Scientist: The target is the THUMP domain of a probable tRNA sulfurtransferase from Bacillus velezensis.

Target sequence: EEICSLLKNIFGIQSFSLAIKCESKLEDIKKTALAAIEGEYKPGNTFKVETKRAYKQFELDTNAMNAEIGGHILKNTDGLTVDVKHPDIPLRIEIREEATFLTIRN

Starting nanobody, numbered sequentially along the chain: EVQLVESGGGVVQPGGSLRLSCAASGFTFSRNGMYWYRQAAGIERELIASIDRRGNTRYVDSVKGRFTISRDNSENTMYLQMNSLRAEDTGLYYCAKIPPYGAADGSYNYDDLFVWGQGTLVTVSS

Structure prediction before any mutation:
């Protein structure tokens, strides 16, 4: 949805991805992350949650965010497991003050 | 053996205050972020506050300005000062240790990363 993903491939970025935008609130991020992965995963897939907080005043730290999002996904899906080295689905979350952006592709 | 023991819960009227403690043993407390969760009847545990190893704190919106998390590394103890308590704060309060993301290799269930205390009950009766 974001033209930003296309522009990231112009200079210094080796991959492109579509970003999904949501409000920078824990519950919105949880809902958006689950919805995104539900649309893409297959049973047996692995995933990894990788949170970056550009918004330093965000209510949860990075470790708590990764645990909350990953736990939410695992509790609400079947057949997904975590693989932090070689995930099939690298779920990346960038939290900014104005909005949060999620990607699920390399 | 890692152990977390919560204390300080009780019955209090709306507007009151309580101070919860989490005594930790079996790991290097000063190198770990620590977390407070609460669980009301019939719902999942929710994260309400965190404090990292450097002392930086974070709070969910529902407790900001009312709750203060702190730690005393010399006593291996984390605290939660709860002020202006409301009926919706009623629940079982747990402290938790979650290792930094990426500490384990390979596949794991995110819930298996949590080390929990037994919980301490807070009841705010109107």
């Amino acid at each position: 949805e974001e033209i930003c993903s296309l522009l990231k491939n112009i200079f210094g970025i080796q991959s492109f991805s579509l970003a999904i935008k949501c409000e920078s609130k824990l519950e919105d991020i949880k809902k958006t992350a689950l919805a995104a992965i539900e649309g893409e995963y297959k049973p047996g897939n692995t995933f990894k949650v990788e949170t970056k907080r550009a918004y330093k005043q965000f209510e949860l730290d990075t470790n708590a965010m990764n645990a909350e999002i990953g736990g939410h996904i695992l509790k609400n899906t079947d057949g997904l497991t975590v693989d932090v080295k070689h995930p099939d689905i690298p779920l990346r979350i960038e939290i900014r003050e104005e909005a949060t952006f999620l990607t699920i592709r390399n | 053996e890692v152990q977390l023991v919560e204390s300080g819960g009780g019955v209090v009227q709306p507007g009151g205050s309580l101070r919860l403690s989490c005594a930790a043993s079996g790991f290097t407390f000063s190198r770990n972020g620590m977390y407070w969760y609460r669980q009301a009847a019939g719902i999942e545990r929710e994260l309400i506050a965190s404090i990292d190893r450097r002392g930086n704190t974070r709070y969910v919106d529902s407790v900001k300005g009312r709750f203060t998390i702190s730690r005393d590394n010399s006593e291996n103890t984390m605290y939660l000062q709860m002020n202006s308590l409301r009926a919706e704060d009623t629940g079982l309060y747990y402290c938790a240790k979650i290792p930094p993301y990426g500490a384990a290799d390979g596949s794991y269930n995110y819930d298996d990363l949590f080390v929990w205390g037994q919980g301490t009950l807070v009841t705010v009766s109107s």

Colleague: Every structure and binding effect here is computed, not measured.

Scientist: The first trial swaps binder tyrosine 35 to leucine and glycine 106 to isoleucine. What happens?

Colleague: Tyr35 in CDR1 rests on target Ala64, while Gly106 in CDR3 grazes target Val82, Asp83 and Val84. The pair is predicted to bind more weakly, so the starting design remains the template. No reliable pose emerges to show which swap matters.

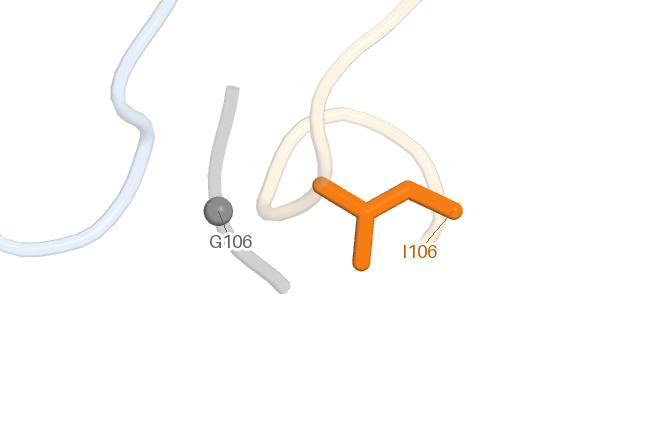
Binder glycine 106 to isoleucine on the template's pose, old residue gray and new orange, with no target residues (otherwise blue) near enough to draw. Throughout, dashed lines are the polar contacts of just the one model drawn; only those that persist from model to model count as bonds in the text.

Scientist: What about serine 50 to phenylalanine with aspartate 111 to glutamate?

Colleague: Ser50 in CDR2 lightly brushes target Asp61, as Asp111 in CDR3 does target Lys75. Computed binding goes down. The placement is uncertain, though a bulky ring might crowd the target loop.

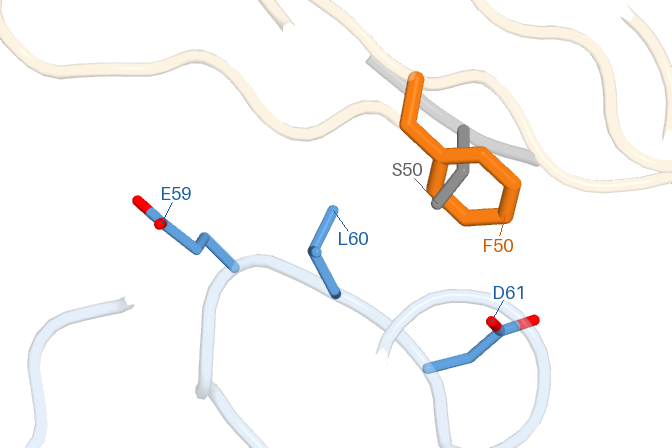
Binder serine 50 to phenylalanine, beside target Glu59, Leu60 and Asp61.

Scientist: And tyrosine 35 to leucine alone?

Colleague: This replaces only the ring lying against target Ala64. It scores below the template, with no dependable pose. Branched leucine probably cannot reproduce tyrosine's flat surface or polar tip.

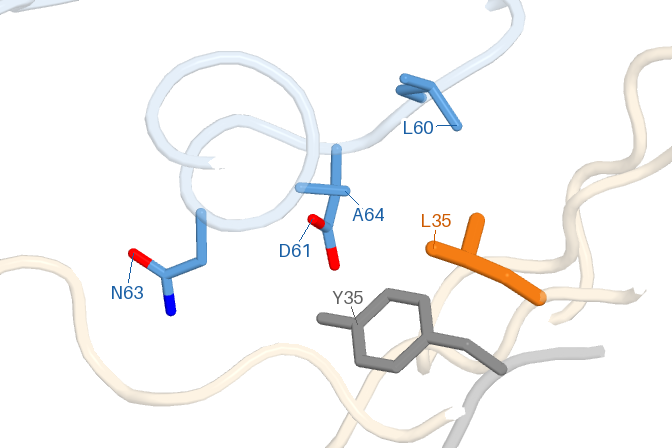
Binder tyrosine 35 to leucine, near target Asp61 and Ala64.

Scientist: How do isoleucine 98 to methionine and tyrosine 101 to leucine fare in CDR3?

Colleague: Both original residues hydrogen-bond through their backbones to target Asn63. Ile98 touches target Ala67, while Tyr101 nestles among target Lys48, Val49, Asn66 and Val84 and bonds to Val49's backbone. The predicted effect is negative. New contacts are unclear, but losing that well-surrounded ring is a plausible cause.

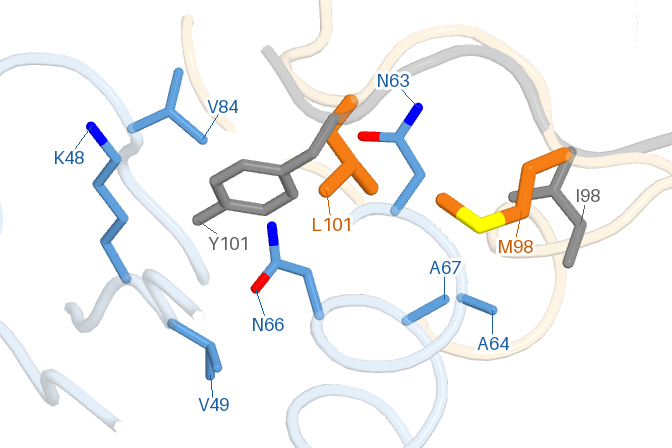
Binder isoleucine 98 to methionine and tyrosine 101 to leucine, with target Val49, Asn63 and Ala67.

Scientist: What of arginine 58 to lysine with aspartate 111 to glutamate?

Colleague: Arg58 in CDR2 lies along target Glu59 and Leu60 and hydrogen-bonds to the backbones of target Lys56 and Phe58, near the like-charged target Arg53. Asp111 skims target Lys75. The pair is predicted to impair binding and lacks a reliable pose. Both charges are preserved, so shape or bonding geometry probably matters.

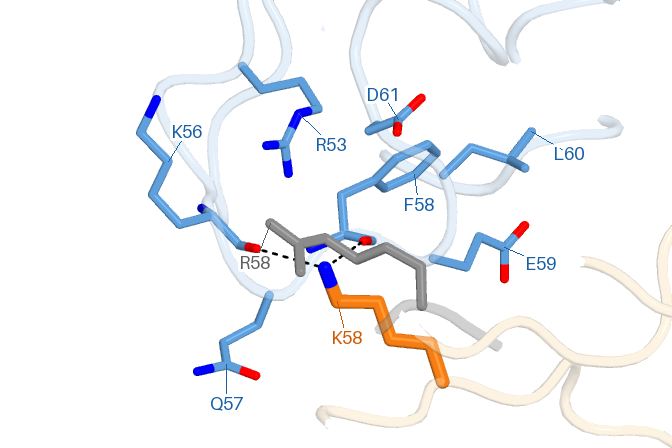
Binder arginine 58 to lysine, with target Arg53, Lys56, Phe58 and Glu59.

Scientist: Suppose the swaps are tyrosine 101 to isoleucine and tyrosine 110 to leucine?

Colleague: Tyr101 occupies its niche by target Val49, and Tyr110, also in CDR3, covers target Ala67, Gly70, Leu74 and Val82. Computed binding goes down. The geometry is unresolved, but smaller aliphatic side chains may leave these surfaces poorly covered.

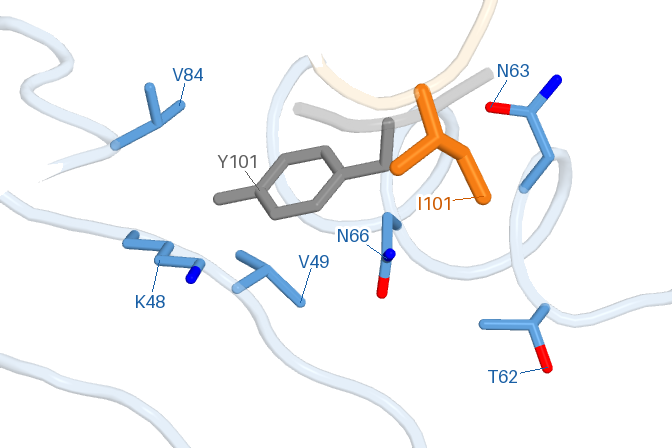
Binder tyrosine 101 to isoleucine, among target Lys48, Val49, Asn66 and Val84.

Scientist: What comes of serine 50 to lysine with arginine 58 to asparagine?

Colleague: Ser50 just reaches target Asp61, and Arg58 follows the target loop from Lys56 to Leu60. The variant scores below the template and cannot be placed reliably. Asparagine may be too short for that loop, or lysine too long for its space.

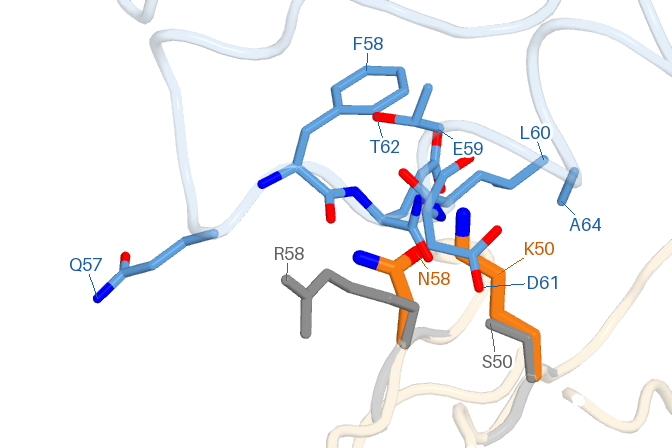
Binder serine 50 to lysine and arginine 58 to asparagine on the template's pose, near target Glu59, Leu60 and Asp61.

Scientist: And serine 50 to lysine with phenylalanine 114 to isoleucine?

Colleague: Ser50 borders target Asp61, while Phe114 in CDR3 leans on target Ala67. This is predicted to bind more weakly, with an uncertain pose. Crowding at position 50 would fit every swap there, though the lost ring could also matter.

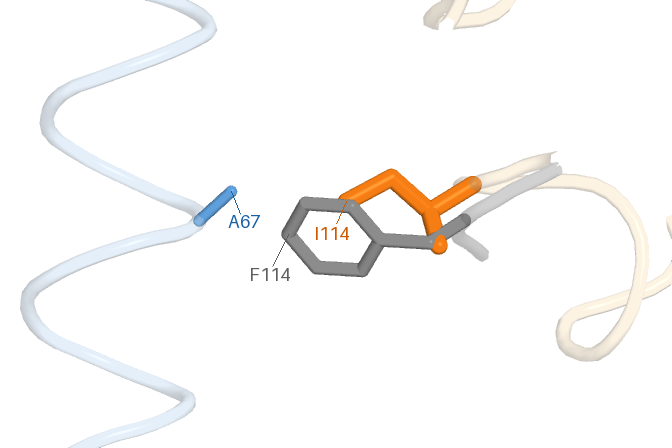
Binder phenylalanine 114 to isoleucine on the template's pose, beside target Ala67.

Scientist: How about tyrosine 108 to lysine with phenylalanine 114 to tyrosine?

Colleague: Tyr108 in CDR3 sits against target Val82 and Val84, and Phe114 against target Ala67. The pair is predicted to bind more tightly and becomes the template.

Lys108 touches target Thr81, while Tyr114 keeps the Ala67 contact and hydrogen-bonds to target Glu68. Binder Asp105 gains a bond to target Val84's backbone, though it nears the like-charged target Asp83. Some contacts vanish, including binder Asp61's salt bridge to target Lys25. Offering a hydroxyl to a carboxylate plausibly helps, but neither swap is isolated.

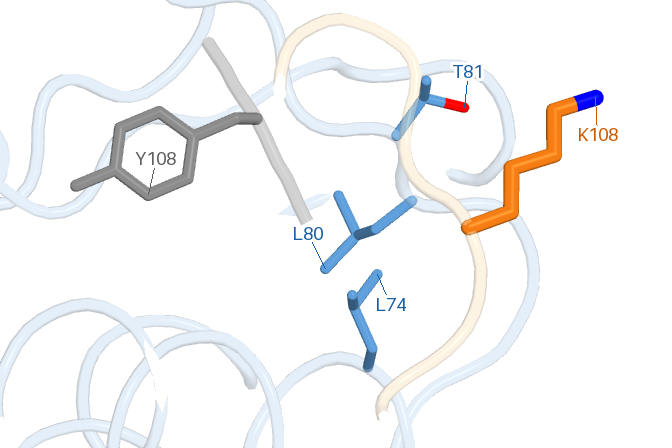
Binder tyrosine 108 to lysine, with the old binder laid onto the new pose, near target Leu74, Leu80 and Thr81.

Scientist: What do tyrosine 35 to phenylalanine and tyrosine 101 to phenylalanine do?

Colleague: In this template, Tyr35 touches target Ala64 and hydrogen-bonds to target Asp61, while Tyr101 contacts target Lys48 and Val84. The predicted effect is negative, with no settled pose. Both rings remain, suggesting that at least one hydroxyl matters.

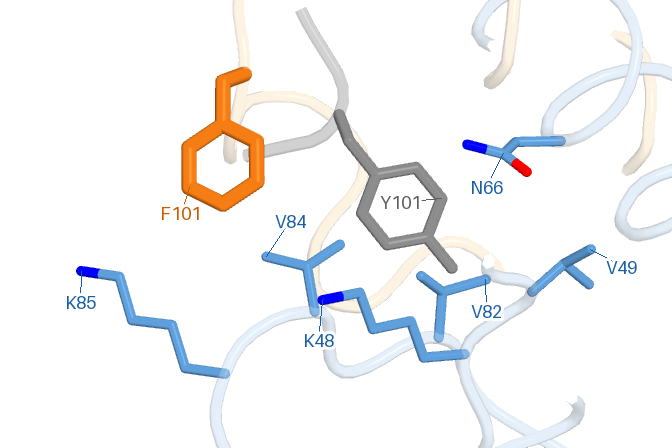
Binder tyrosine 101 to phenylalanine, with target Lys48, Val49 and Val84.

Scientist: And tyrosine 110 to histidine with tyrosine 114 to leucine?

Colleague: Both tyrosines hydrogen-bond to target Glu68, with Tyr110 over target Gly71 and Tyr114 over target Ala67. Computed binding goes down. The new contacts are uncertain, but leucine's side chain cannot hydrogen-bond, and histidine may not reach the glutamate.

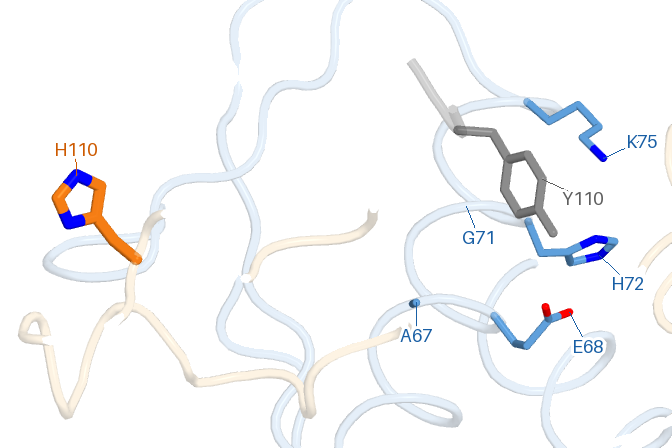
Binder tyrosine 110 to histidine on the template's pose, near target Glu68, Gly71 and Lys75.

Scientist: What about asparagine 56 to arginine with arginine 58 to tyrosine, in CDR2?

Colleague: Asn56 has no consistent partner, while Arg58 touches target Glu59 and bonds to target Phe58's backbone. The pair is predicted to improve binding and joins the template.

Arg56 hydrogen-bonds to target Lys56's backbone despite the nearby target Arg53, and Tyr58 lies across target Glu59 and Leu60. Binder Tyr114 also gains a bond to target Ala67's backbone. The new residues may divide the work, with arginine reaching the loop's backbone and tyrosine covering its surface.

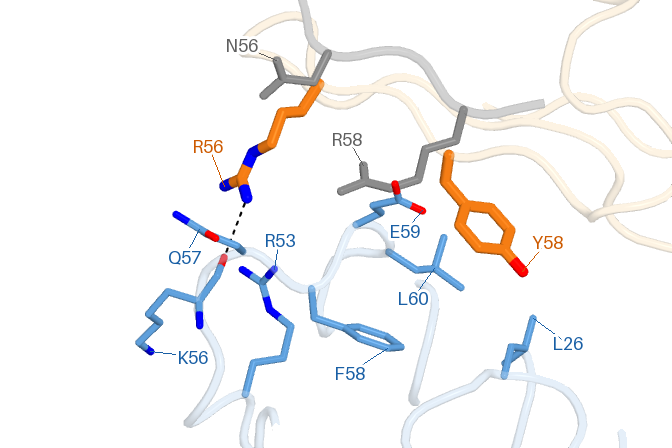
Binder asparagine 56 to arginine and arginine 58 to tyrosine, with target Arg53, Lys56, Glu59 and Leu60.

Scientist: How does glycine 106 to serine fare?

Colleague: Gly106 now shares a backbone-to-backbone hydrogen bond with target Val82. The swap scores far below the template, without a trustworthy pose. That pairing may require a conformation or close approach that only glycine allows.

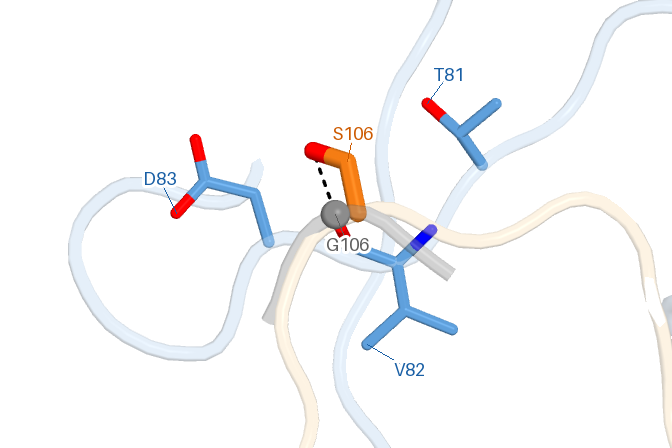
Binder glycine 106 to serine, beside target Thr81, Val82 and Asp83.

Scientist: And lysine 108 to glycine with tyrosine 114 to phenylalanine?

Colleague: Lys108 meets target Thr81, and Tyr114 rests on target Ala67, bonding to its backbone and to target Glu68. The predicted effect is strongly negative, and the placement is unclear. The missing hydroxyl, a floppier loop, or both could be responsible.

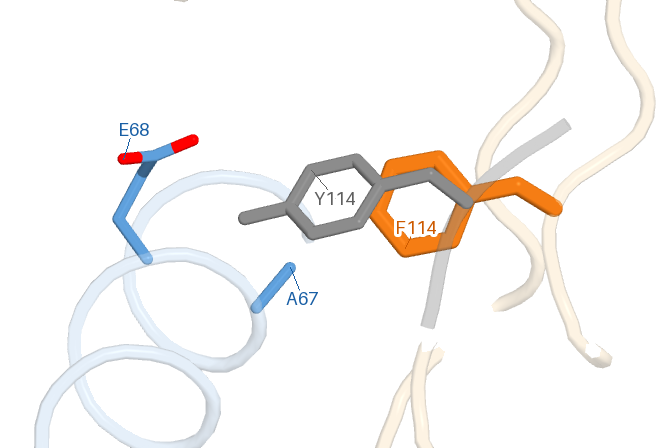
Binder tyrosine 114 to phenylalanine, beside target Ala67 and Glu68.

Scientist: What does glycine 106 to leucine do?

Colleague: It replaces the glycine paired with target Val82's backbone. Computed binding goes down sharply, and no pose is convincing. Small polar serine and larger hydrophobic leucine fare alike, suggesting that having a side chain at all is the problem.

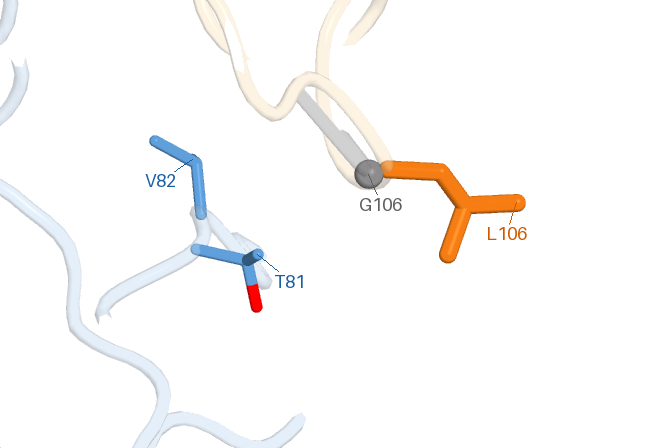
Binder glycine 106 to leucine, beside target Thr81 and Val82.

Scientist: What about arginine 56 to asparagine with alanine 104 to serine?

Colleague: Arg56 bonds to target Lys56's backbone, and Ala104 in CDR3 grazes target Val82. The variant is predicted to bind much more weakly.

Asn56 finds no lasting partner, while Ser104 still just brushes Val82. Binder Tyr110 gains a bond to target Glu68, but binder Ser107 loses its backbone pairing with target Val82, and binder Leu113 leaves target Gly70. Losing arginine's reach probably hurts, though serine may also disturb CDR3.

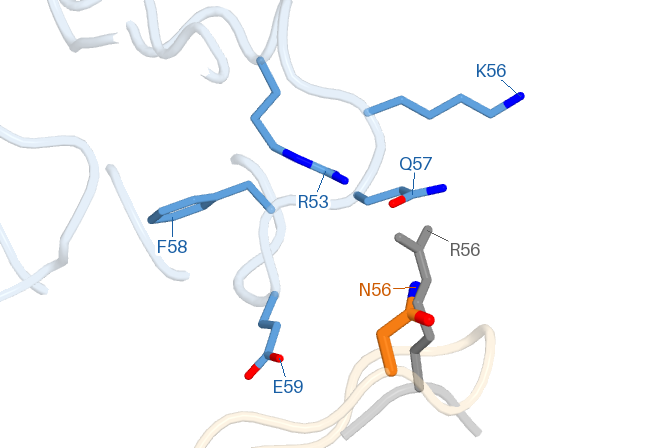
Binder arginine 56 to asparagine, near target Arg53, Lys56 and Gln57.

Scientist: And the binder's own arginine 53 to serine?

Colleague: This CDR2 residue has no persistent target contact. The swap scores above the template and is kept. Ser53 has none either, so contacts do not explain the gain.

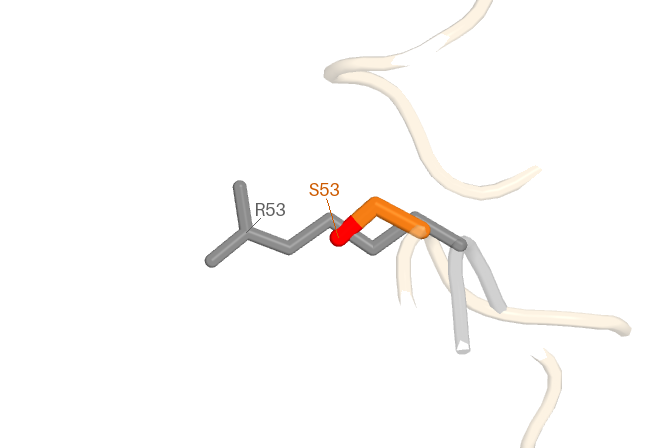
Binder arginine 53 to serine, with no target residue near enough to draw.

Scientist: Which design is best overall?

Colleague: It combines arginine 53 to serine, asparagine 56 to arginine, arginine 58 to tyrosine, tyrosine 108 to lysine and phenylalanine 114 to tyrosine. It is predicted to bind far more tightly than the start, with moderate confidence in the modelled interface.

Its sequence: EVQLVESGGGVVQPGGSLRLSCAASGFTFSRNGMYWYRQAAGIERELIASIDSRGRTYYVDSVKGRFTISRDNSENTMYLQMNSLRAEDTGLYYCAKIPPYGAADGSKNYDDLYVWGQGTLVTVSS

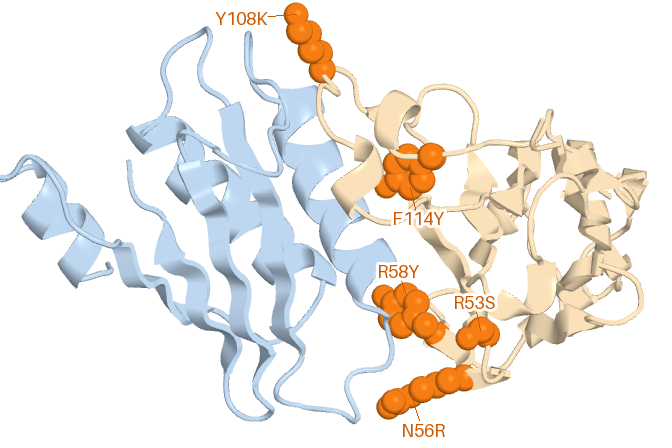
The final complex, target pale blue and binder pale orange, with side chains that differ from the start as orange spheres.

Scientist: So what does this target want from a binder?

Colleague: The predictions favor tyrosines that combine packing with hydrogen bonding: binder Tyr35 at target Asp61 and Ala64, binder Tyr37 and Tyr114 at target Glu68, and binder Tyr101 by target Val49. Binder Ile98, Tyr110 and Leu113 cover the target helix with hydrophobic surface, and framework Glu44 forms a salt bridge with target Lys75.

Along the target loop from Lys56 to Leu60, they favor a long hydrogen-bond donor at binder position 56 together with an aromatic ring at 58. At the target strand, they favor binder Gly106 and Ser107 pairing with Val82's backbone, with binder Lys108 beside target Thr81.

They disfavor a side chain at binder position 106 and leucine at 35. Enlarging Ser50, or stripping rings or hydroxyls from positions 101, 110 and 114, also looks best avoided, although that evidence comes only from paired swaps.